Interviewer: The target is ThiS, a bacterial thiamine biosynthesis protein: MDFRFSRPYKTQVISIRLNGEWQKISETTHLAQLISELRVDIQKVAVAKNLEVVLRSELGNTRMQDGDEIEIFHAVGGG

The starting binder is a nanobody: EVQLVESGGGVVQPGGSLRLSCVASRITYRLLLMAWYRQTPGNQRDWLAIINSGGKTKYADSVKGRFTVSRDNAKNTVYLQMNSLRPEDTALYYCRDALNGYWGQGTLVTVSS

Predicted structure:
Amino acid sequence: MDFRFSRPYKTQVISIRLNGEWQKISETTHLAQLISELRVDIQKVAVAKNLEVVLRSELGNTRMQDGDEIEIFHAVGGG
Amino acid sequence: EVQLVESGGGVVQPGGSLRLSCVASRITYRLLLMAWYRQTPGNQRDWLAIINSGGKTKYADSVKGRFTVSRDNAKNTVYLQMNSLRPEDTALYYCRDALNGYWGQGTLVTVSS
């Protein structure tokens, strides 16, 4: 496989809209990994993908696709 | 602690229109996923519409084409425009923060001739 310019990094990047803002992530990222990268307690988050709430038990098995709409709420600090 | 307050309910004739508002107060974060439900006495709350942080929407079949959900993020407000109202739309209407599980108090819509 020739890869100098056709795949210089091996990693495909997708665009998702997180909390209304577009950003790029690795195509292999699961929701649980995304939450881990935010450095928040996974037990204190609520997540939706494409307008549907994702059960906490499914976060490690939920991949994302280019164009996905993701909402992540986490309680940070007191209200 | 977020407080959700619905308003805009009232009495309207069949074929009429109403616009409901849901205002969020005491909010220290951006509203993300917001939904509208309705409830008739003795029954479960029925989902009607949902809108996400980017403005994408989905509707229950029973209201598709007649109801429109929208949002004004600067005002922390979500709206439900209800057109072509029918007597069976008579209910207590609630907004909900779908990620956090908070409910508003409800606003009553009565459609009667």

Where does it sit?

Designer: On target strands and loops spanning Arg17 to Glu21, Ala46 to Val53 and Glu69 to His74, where hydrophobic Leu51 and Phe73 accompany acidic Glu52, Glu69 and Glu71. Numbering is sequential along each chain, without an antibody scheme. All structures and outcomes here are predictions, with no measurements behind them.

Interviewer: Claim: p.Tyr29Ser/p.Asn100Arg improves on the start. Agree or disagree?

Designer: Agree, it's predicted to bind better and becomes the parent sequence. Ser29 largely gives up tyrosine's packing against target Phe73, while Arg100 keeps asparagine's contact with that ring and binder Leu99 joins it. Binder Ser53 trades packing against target Asn19 and Glu71 for a backbone hydrogen bond to Glu71. Neither mutation can be credited alone.

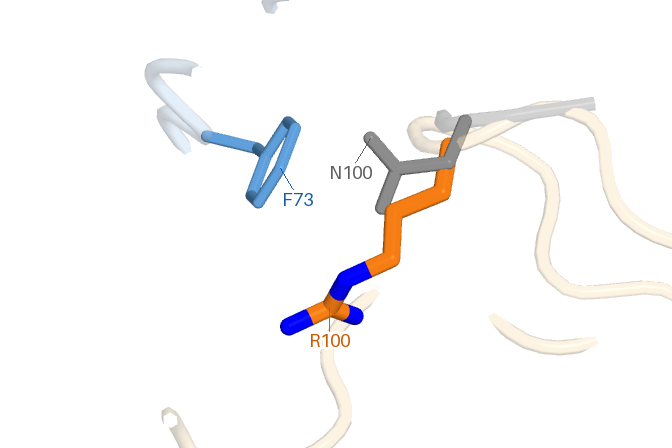
Mutation p.Asn100Arg beside target Phe73, with the old side chain gray, the new orange and the target blue. Dashes in these pictures mark polar contacts in a single prediction; the description keeps to bonds found in a majority of the models.

Interviewer: Should p.Asn52Gly be avoided?

Designer: Yes, predicted binding drops. Asn52 rests against target Leu51 and Glu71 and hydrogen-bonds to Glu69; glycine hardly reaches them. Binder Gly54 gains a backbone hydrogen bond to Glu69, apparently too little compensation.

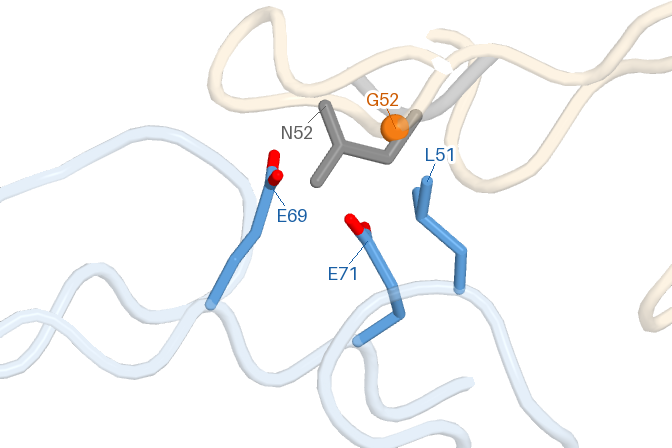
Mutation p.Asn52Gly with target Leu51, Glu69 and Glu71.

Interviewer: Is binding better after p.Arg30Lys/p.Leu32Trp, or not?

Designer: It's predicted to be far worse, with no reliable pose. In the parent, Arg30 hydrogen-bonds to target Asn19's backbone, and Leu32 nestles against target Asn19, Glu71 and Phe73. Tryptophan may be too bulky there, though lysine could also contribute.

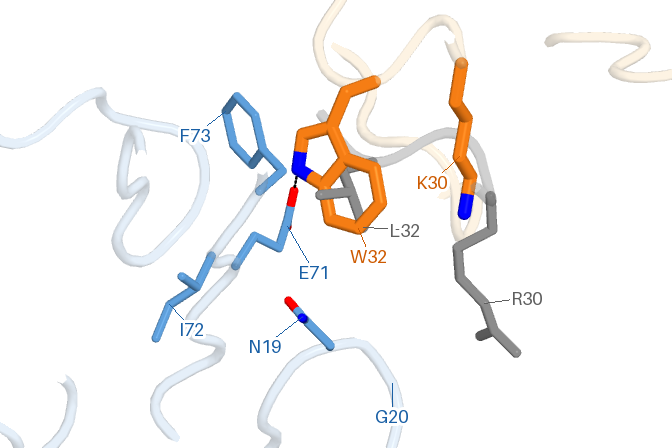
Mutations p.Arg30Lys/p.Leu32Trp with target Asn19, Glu71 and Phe73.

Interviewer: Does p.Leu32Val/p.Arg100Ile improve affinity?

Designer: No, predicted affinity drops sharply, and the binder's placement is uncertain. Both original residues lean on target Phe73, which shorter, beta-branched side chains may struggle to cover.

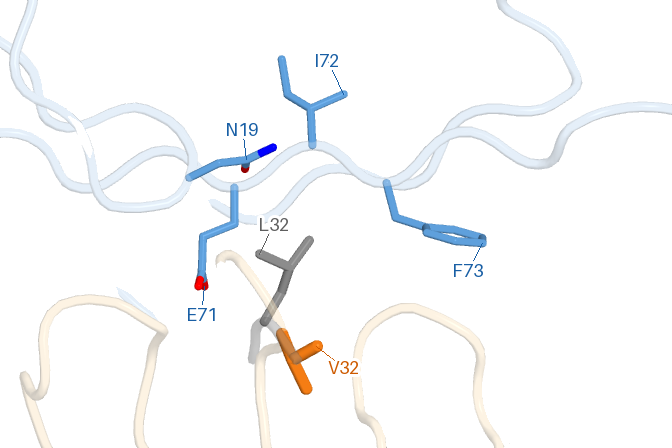
Mutation p.Leu32Val overlaid on the parent pose, with target Asn19, Glu71 and Phe73.

Interviewer: Is p.Lys58Arg tolerated without loss of affinity?

Designer: Yes, computed affinity is about unchanged. Arginine keeps the salt bridge to target Glu52 and adds packing against target Leu51. Either positive residue seems to serve, and the parent keeps lysine.

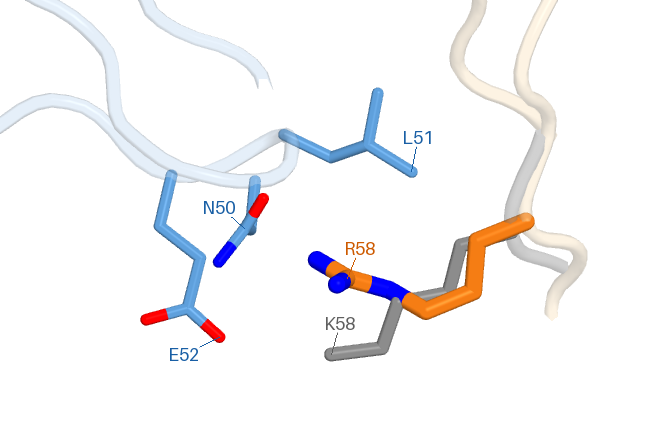
Mutation p.Lys58Arg with target Asn50, Leu51 and Glu52.

Interviewer: Claim: the p.Ile50Lys design binds better than the parent sequence. Agree or disagree?

Designer: Agree, it's predicted to, and it becomes the parent. Isoleucine only packs against target Leu51. Lysine preserves that contact, hydrogen-bonds to the same residue's backbone and forms a salt bridge with target Glu52. Its hydrocarbon stem and charged tip seem to suit this mixed surface.

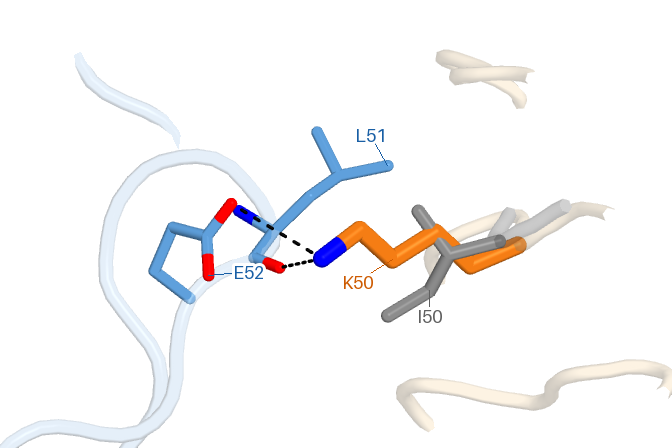
Mutation p.Ile50Lys with target Leu51 and Glu52.

Interviewer: Should p.Ser29Thr/p.Lys50Glu be avoided?

Designer: Yes, modelled binding falls steeply, leaving no dependable pose. Ser29 only grazes target Phe73, whereas Lys50 pairs with target Glu52. Charge repulsion is the likelier cause, although this design doesn't isolate it.

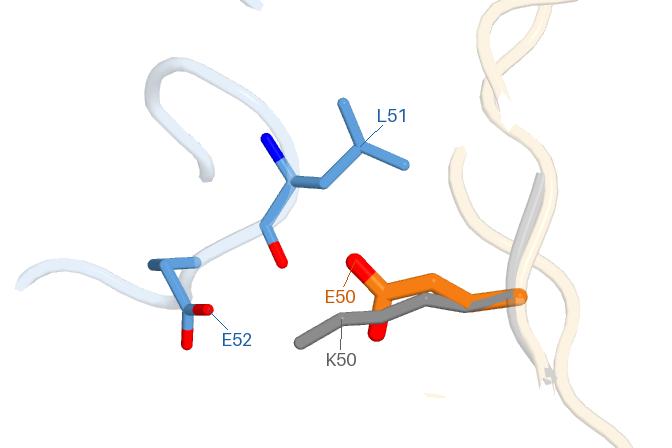
Mutation p.Lys50Glu overlaid on the parent pose, with target Leu51 and Glu52.

Interviewer: Is binding better after p.Ser29Asn/p.Ser53Val, or not?

Designer: Better, the prediction says, and both enter the parent sequence. Val53 loses serine's hydrogen bonds to target Gly20 and Glu71, except the backbone bond to Glu71, but packs against target Asn19 and Glu71. Asn29, like serine, hardly meets the target. The packing may outweigh the lost bonds, but either mutation could contribute.

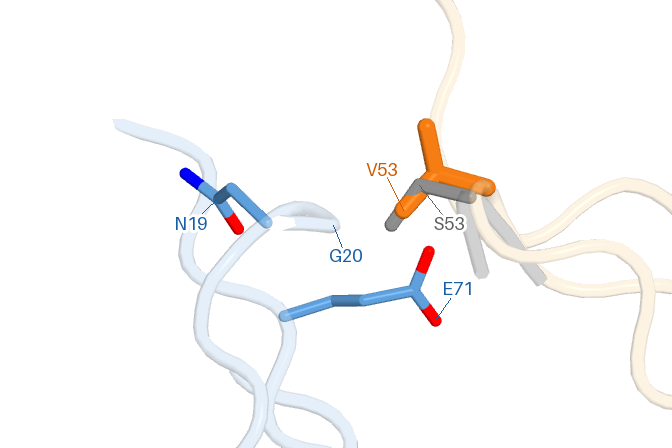
Mutation p.Ser53Val with target Asn19, Gly20 and Glu71.

Interviewer: Does p.Leu33Val/p.Thr57Asn improve affinity?

Designer: No, expected affinity is far lower, with no convincing placement. Leu33 lies against target Leu51 and makes a backbone hydrogen bond to target Glu71, while Thr57 only brushes that leucine. Valine may be too short to preserve the packing.

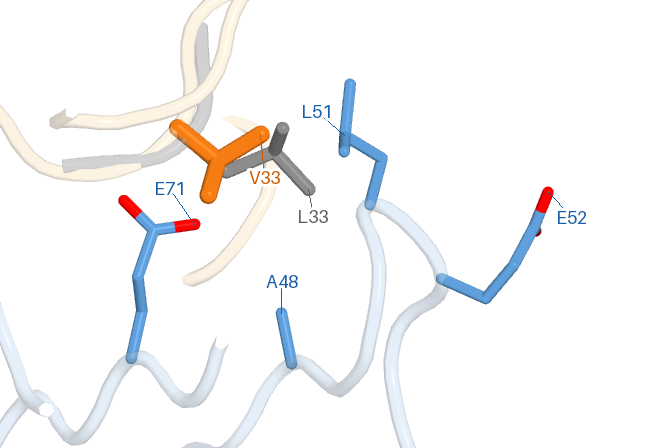
Mutation p.Leu33Val overlaid on the parent pose, with target Leu51 and Glu71.

Interviewer: Is p.Asn52Thr/p.Gly54Arg tolerated?

Designer: No, much of the predicted affinity is lost, and the pose is unresolved. Threonine may miss Asn52's hydrogen bond to target Glu69. Gly54 sits close to target Arg17, so arginine there could bring crowding and repulsion.

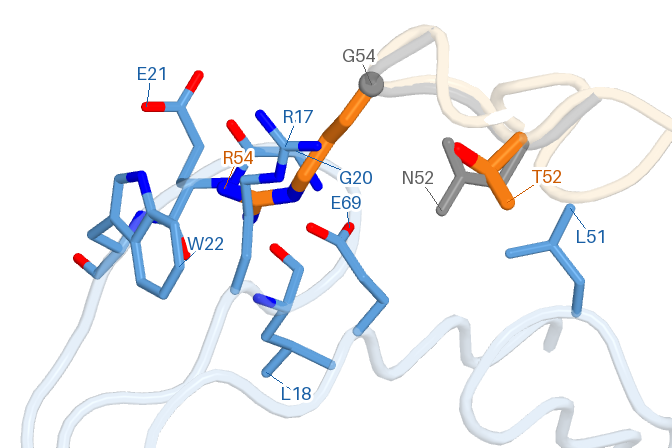
Mutations p.Asn52Thr/p.Gly54Arg overlaid on the parent pose, with target Arg17, Leu51 and Glu69.

Interviewer: Claim: p.Ile51Thr/p.Leu99Phe beats the parent sequence. Agree or disagree?

Designer: Disagree; it's predicted to bind worse. Leu99 fits against target Ala46, Val47, Ala48, Glu71 and Phe73, whereas phenylalanine merely skims Phe73, suggesting the rigid ring fits poorly. Binder position 51 loses only a marginal contact, and binder Leu32 stops packing against Glu71.

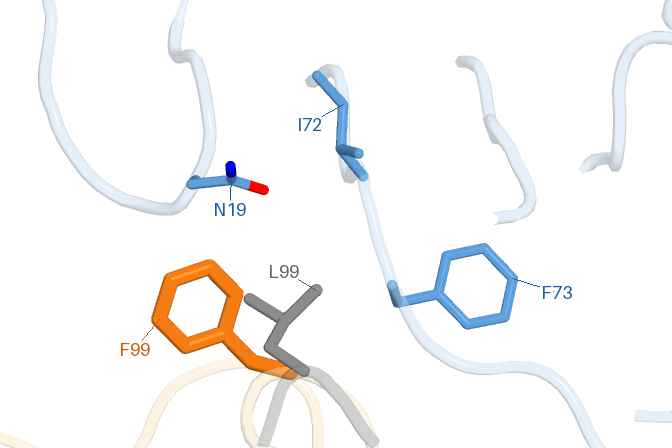
Mutation p.Leu99Phe with target Asn19, Ile72 and Phe73, the parent overlaid on the new pose.

Interviewer: Should p.Thr57Ile/p.Arg100Phe be avoided?

Designer: Yes, predicted binding is far weaker, without a trustworthy pose. Thr57 scarcely meets target Leu51, and Arg100 packs against target Phe73. Phenylalanine could plausibly do that too, so the contacts don't explain the loss.

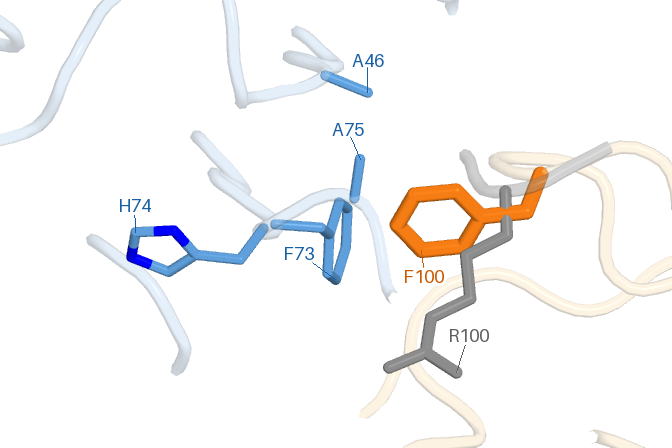
Mutation p.Arg100Phe with target Ala46, Phe73 and His74.

Interviewer: Is binding better after p.Lys58Asp, or not?

Designer: It's computed to be far worse, with no settled pose. In this parent, Lys58 hydrogen-bonds to target Asn50's backbone, packs against target Leu51 and pairs with target Glu52. Aspartate is short and probably repels that glutamate, which fits with arginine being tolerated.

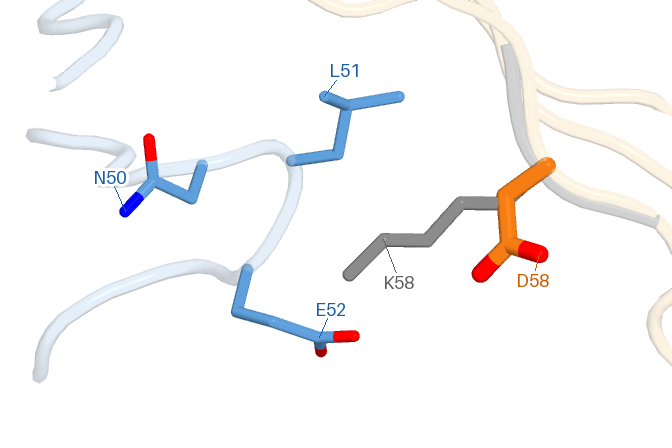
Mutation p.Lys58Asp overlaid on the parent pose, with target Asn50, Leu51 and Glu52.

Interviewer: Does p.Leu32Ile/p.Leu99His improve affinity?

Designer: No, predicted affinity plunges, and no clear pose emerges. Both leucines contact target Glu71 and Phe73. Isoleucine branches differently and histidine brings a polar ring, so either could disturb the fit.

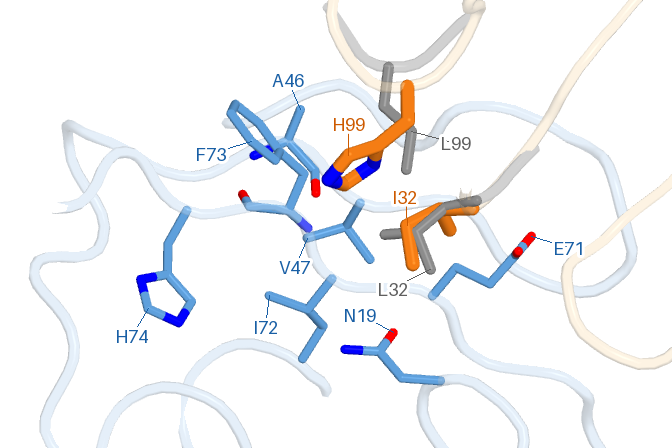
Mutations p.Leu32Ile/p.Leu99His overlaid on the parent pose, with target Ala46, Glu71 and Phe73.

Interviewer: Is p.Leu32Gln/p.Asn52Lys tolerated?

Designer: No, modelled affinity falls heavily, and the placement is unreliable. Glutamine puts a polar group where Leu32 meets target Phe73. Lysine might seem suited to target Glu69 and Glu71, but may be too long to replace Asn52's bonding and packing. Their effects can't be separated.

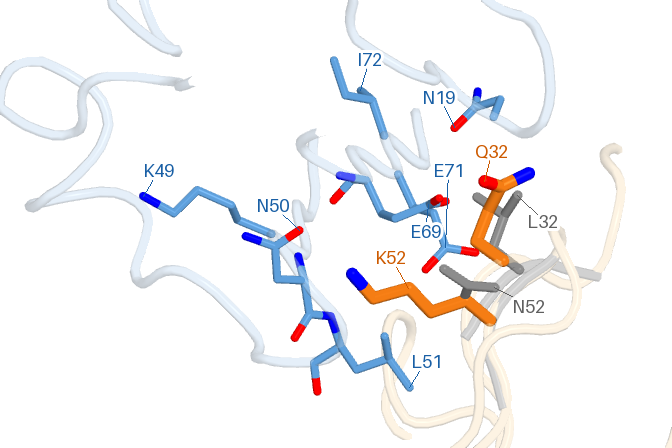
Mutations p.Leu32Gln/p.Asn52Lys overlaid on the parent pose, with target Asn19, Glu69 and Glu71.

Interviewer: Claim: the p.Val53Asn design is a better binder than the parent. Agree or disagree?

Designer: Disagree; it's predicted to bind far worse, with no credible pose. Valine packs against target Asn19 and Glu71. Since serine also permits a pose, the trouble may be asparagine's size and shape more than polarity alone.

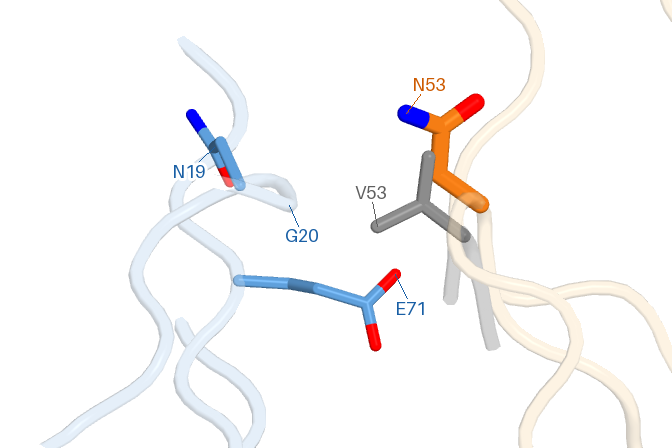
Mutation p.Val53Asn with target Asn19, Gly20 and Glu71.

Interviewer: Should p.Leu33Arg be avoided?

Designer: Yes, expected binding drops greatly, and the pose is undetermined. Leu33 makes a hydrophobic contact with target Leu51. A long, charged side chain probably fits badly there, despite the nearby acids.

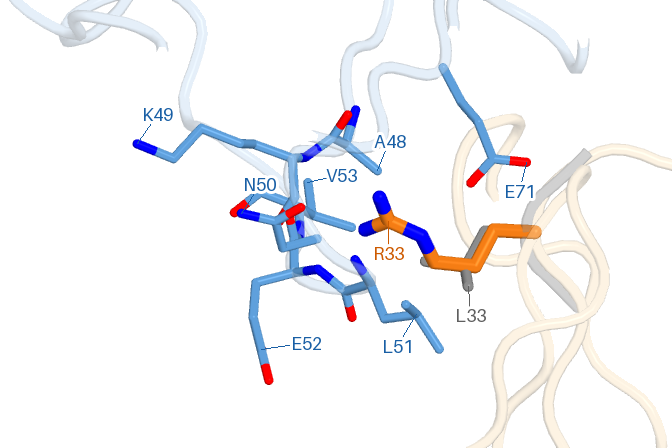
Mutation p.Leu33Arg overlaid on the parent pose, with target Leu51, Glu52 and Glu71.

Interviewer: Is binding better after p.Leu33Tyr/p.Gly54Phe, or not?

Designer: It's far worse in the prediction, which can't place the binder reliably. Rings may crowd either Leu33's spot against target Leu51 or Gly54's beside target Arg17.

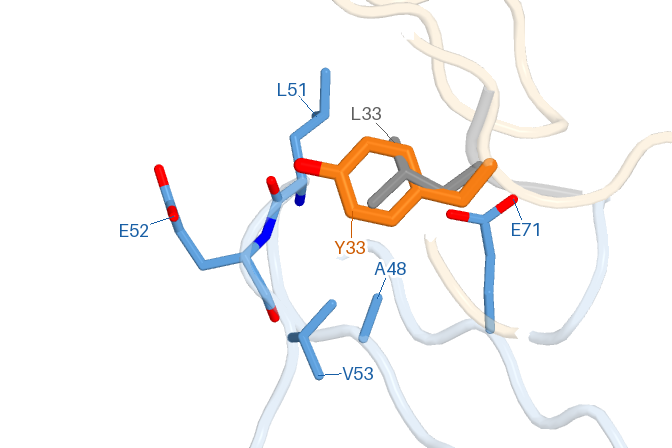
Mutation p.Leu33Tyr overlaid on the parent pose, with target Ala48, Leu51 and Glu71.

Interviewer: Does p.Leu32Asn/p.Lys50Phe improve affinity?

Designer: No, predicted affinity is much lower, and the pose shifts. Asn32 exchanges leucine's packing for a hydrogen bond to target Asn19's backbone. Phe50 contacts target Leu51 and Phe73 but lacks lysine's salt bridge and hydrogen bond. Binder Leu33 leaves target Leu51 and loses its backbone bond to Glu71. New packing elsewhere apparently doesn't compensate.

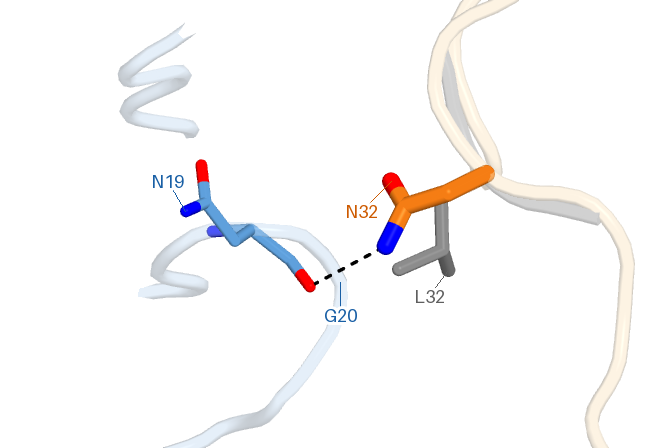
Mutation p.Leu32Asn with target Asn19 and Gly20, the parent overlaid on the new pose.

Interviewer: Which design is best overall?

Designer: The one carrying p.Tyr29Asn/p.Ile50Lys/p.Ser53Val/p.Asn100Arg. It has a confidently modelled interface and is predicted to bind far better than the start: EVQLVESGGGVVQPGGSLRLSCVASRITNRLLLMAWYRQTPGNQRDWLAKINVGGKTKYADSVKGRFTVSRDNAKNTVYLQMNSLRPEDTALYYCRDALRGYWGQGTLVTVSS

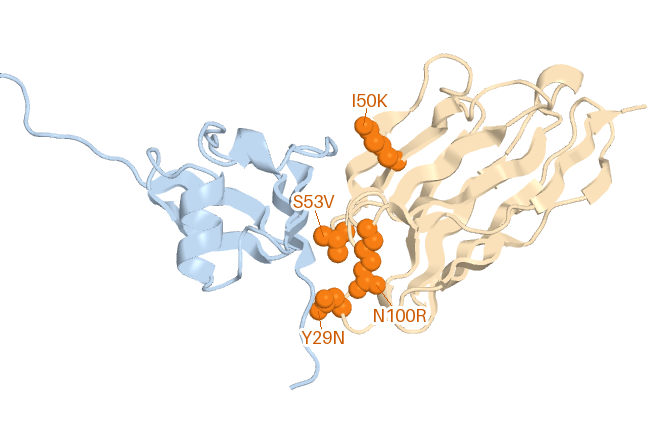
The final complex, with the target pale blue, the binder pale orange and side chains changed from the start as orange spheres.

Interviewer: What does this target want from a binder?

Designer: The predictions favor leucines at binder positions 32, 33 and 99, covering target Phe73, Leu51 and the Ala46 to Ala48 strand. They favor positive charge facing target Glu52, from lysine at binder position 50 and lysine or arginine at 58. Binder Asn52 supplies a hydrogen bond to target Glu69, while binder Leu33 and compact Val53 hold target Glu71 through backbone bonds. Binder Lys56 and Arg100 add packing against target Glu69 and Phe73, respectively.

In the binder, they disfavor aspartate at 58, arginine at 33, glycine at 52 and asparagine at 53. Less certainly, because the evidence comes from paired mutations, they also argue against glutamate at 50, bulk at 54, hydrophobic replacements for Arg100, and changing the shape or polarity of those leucines.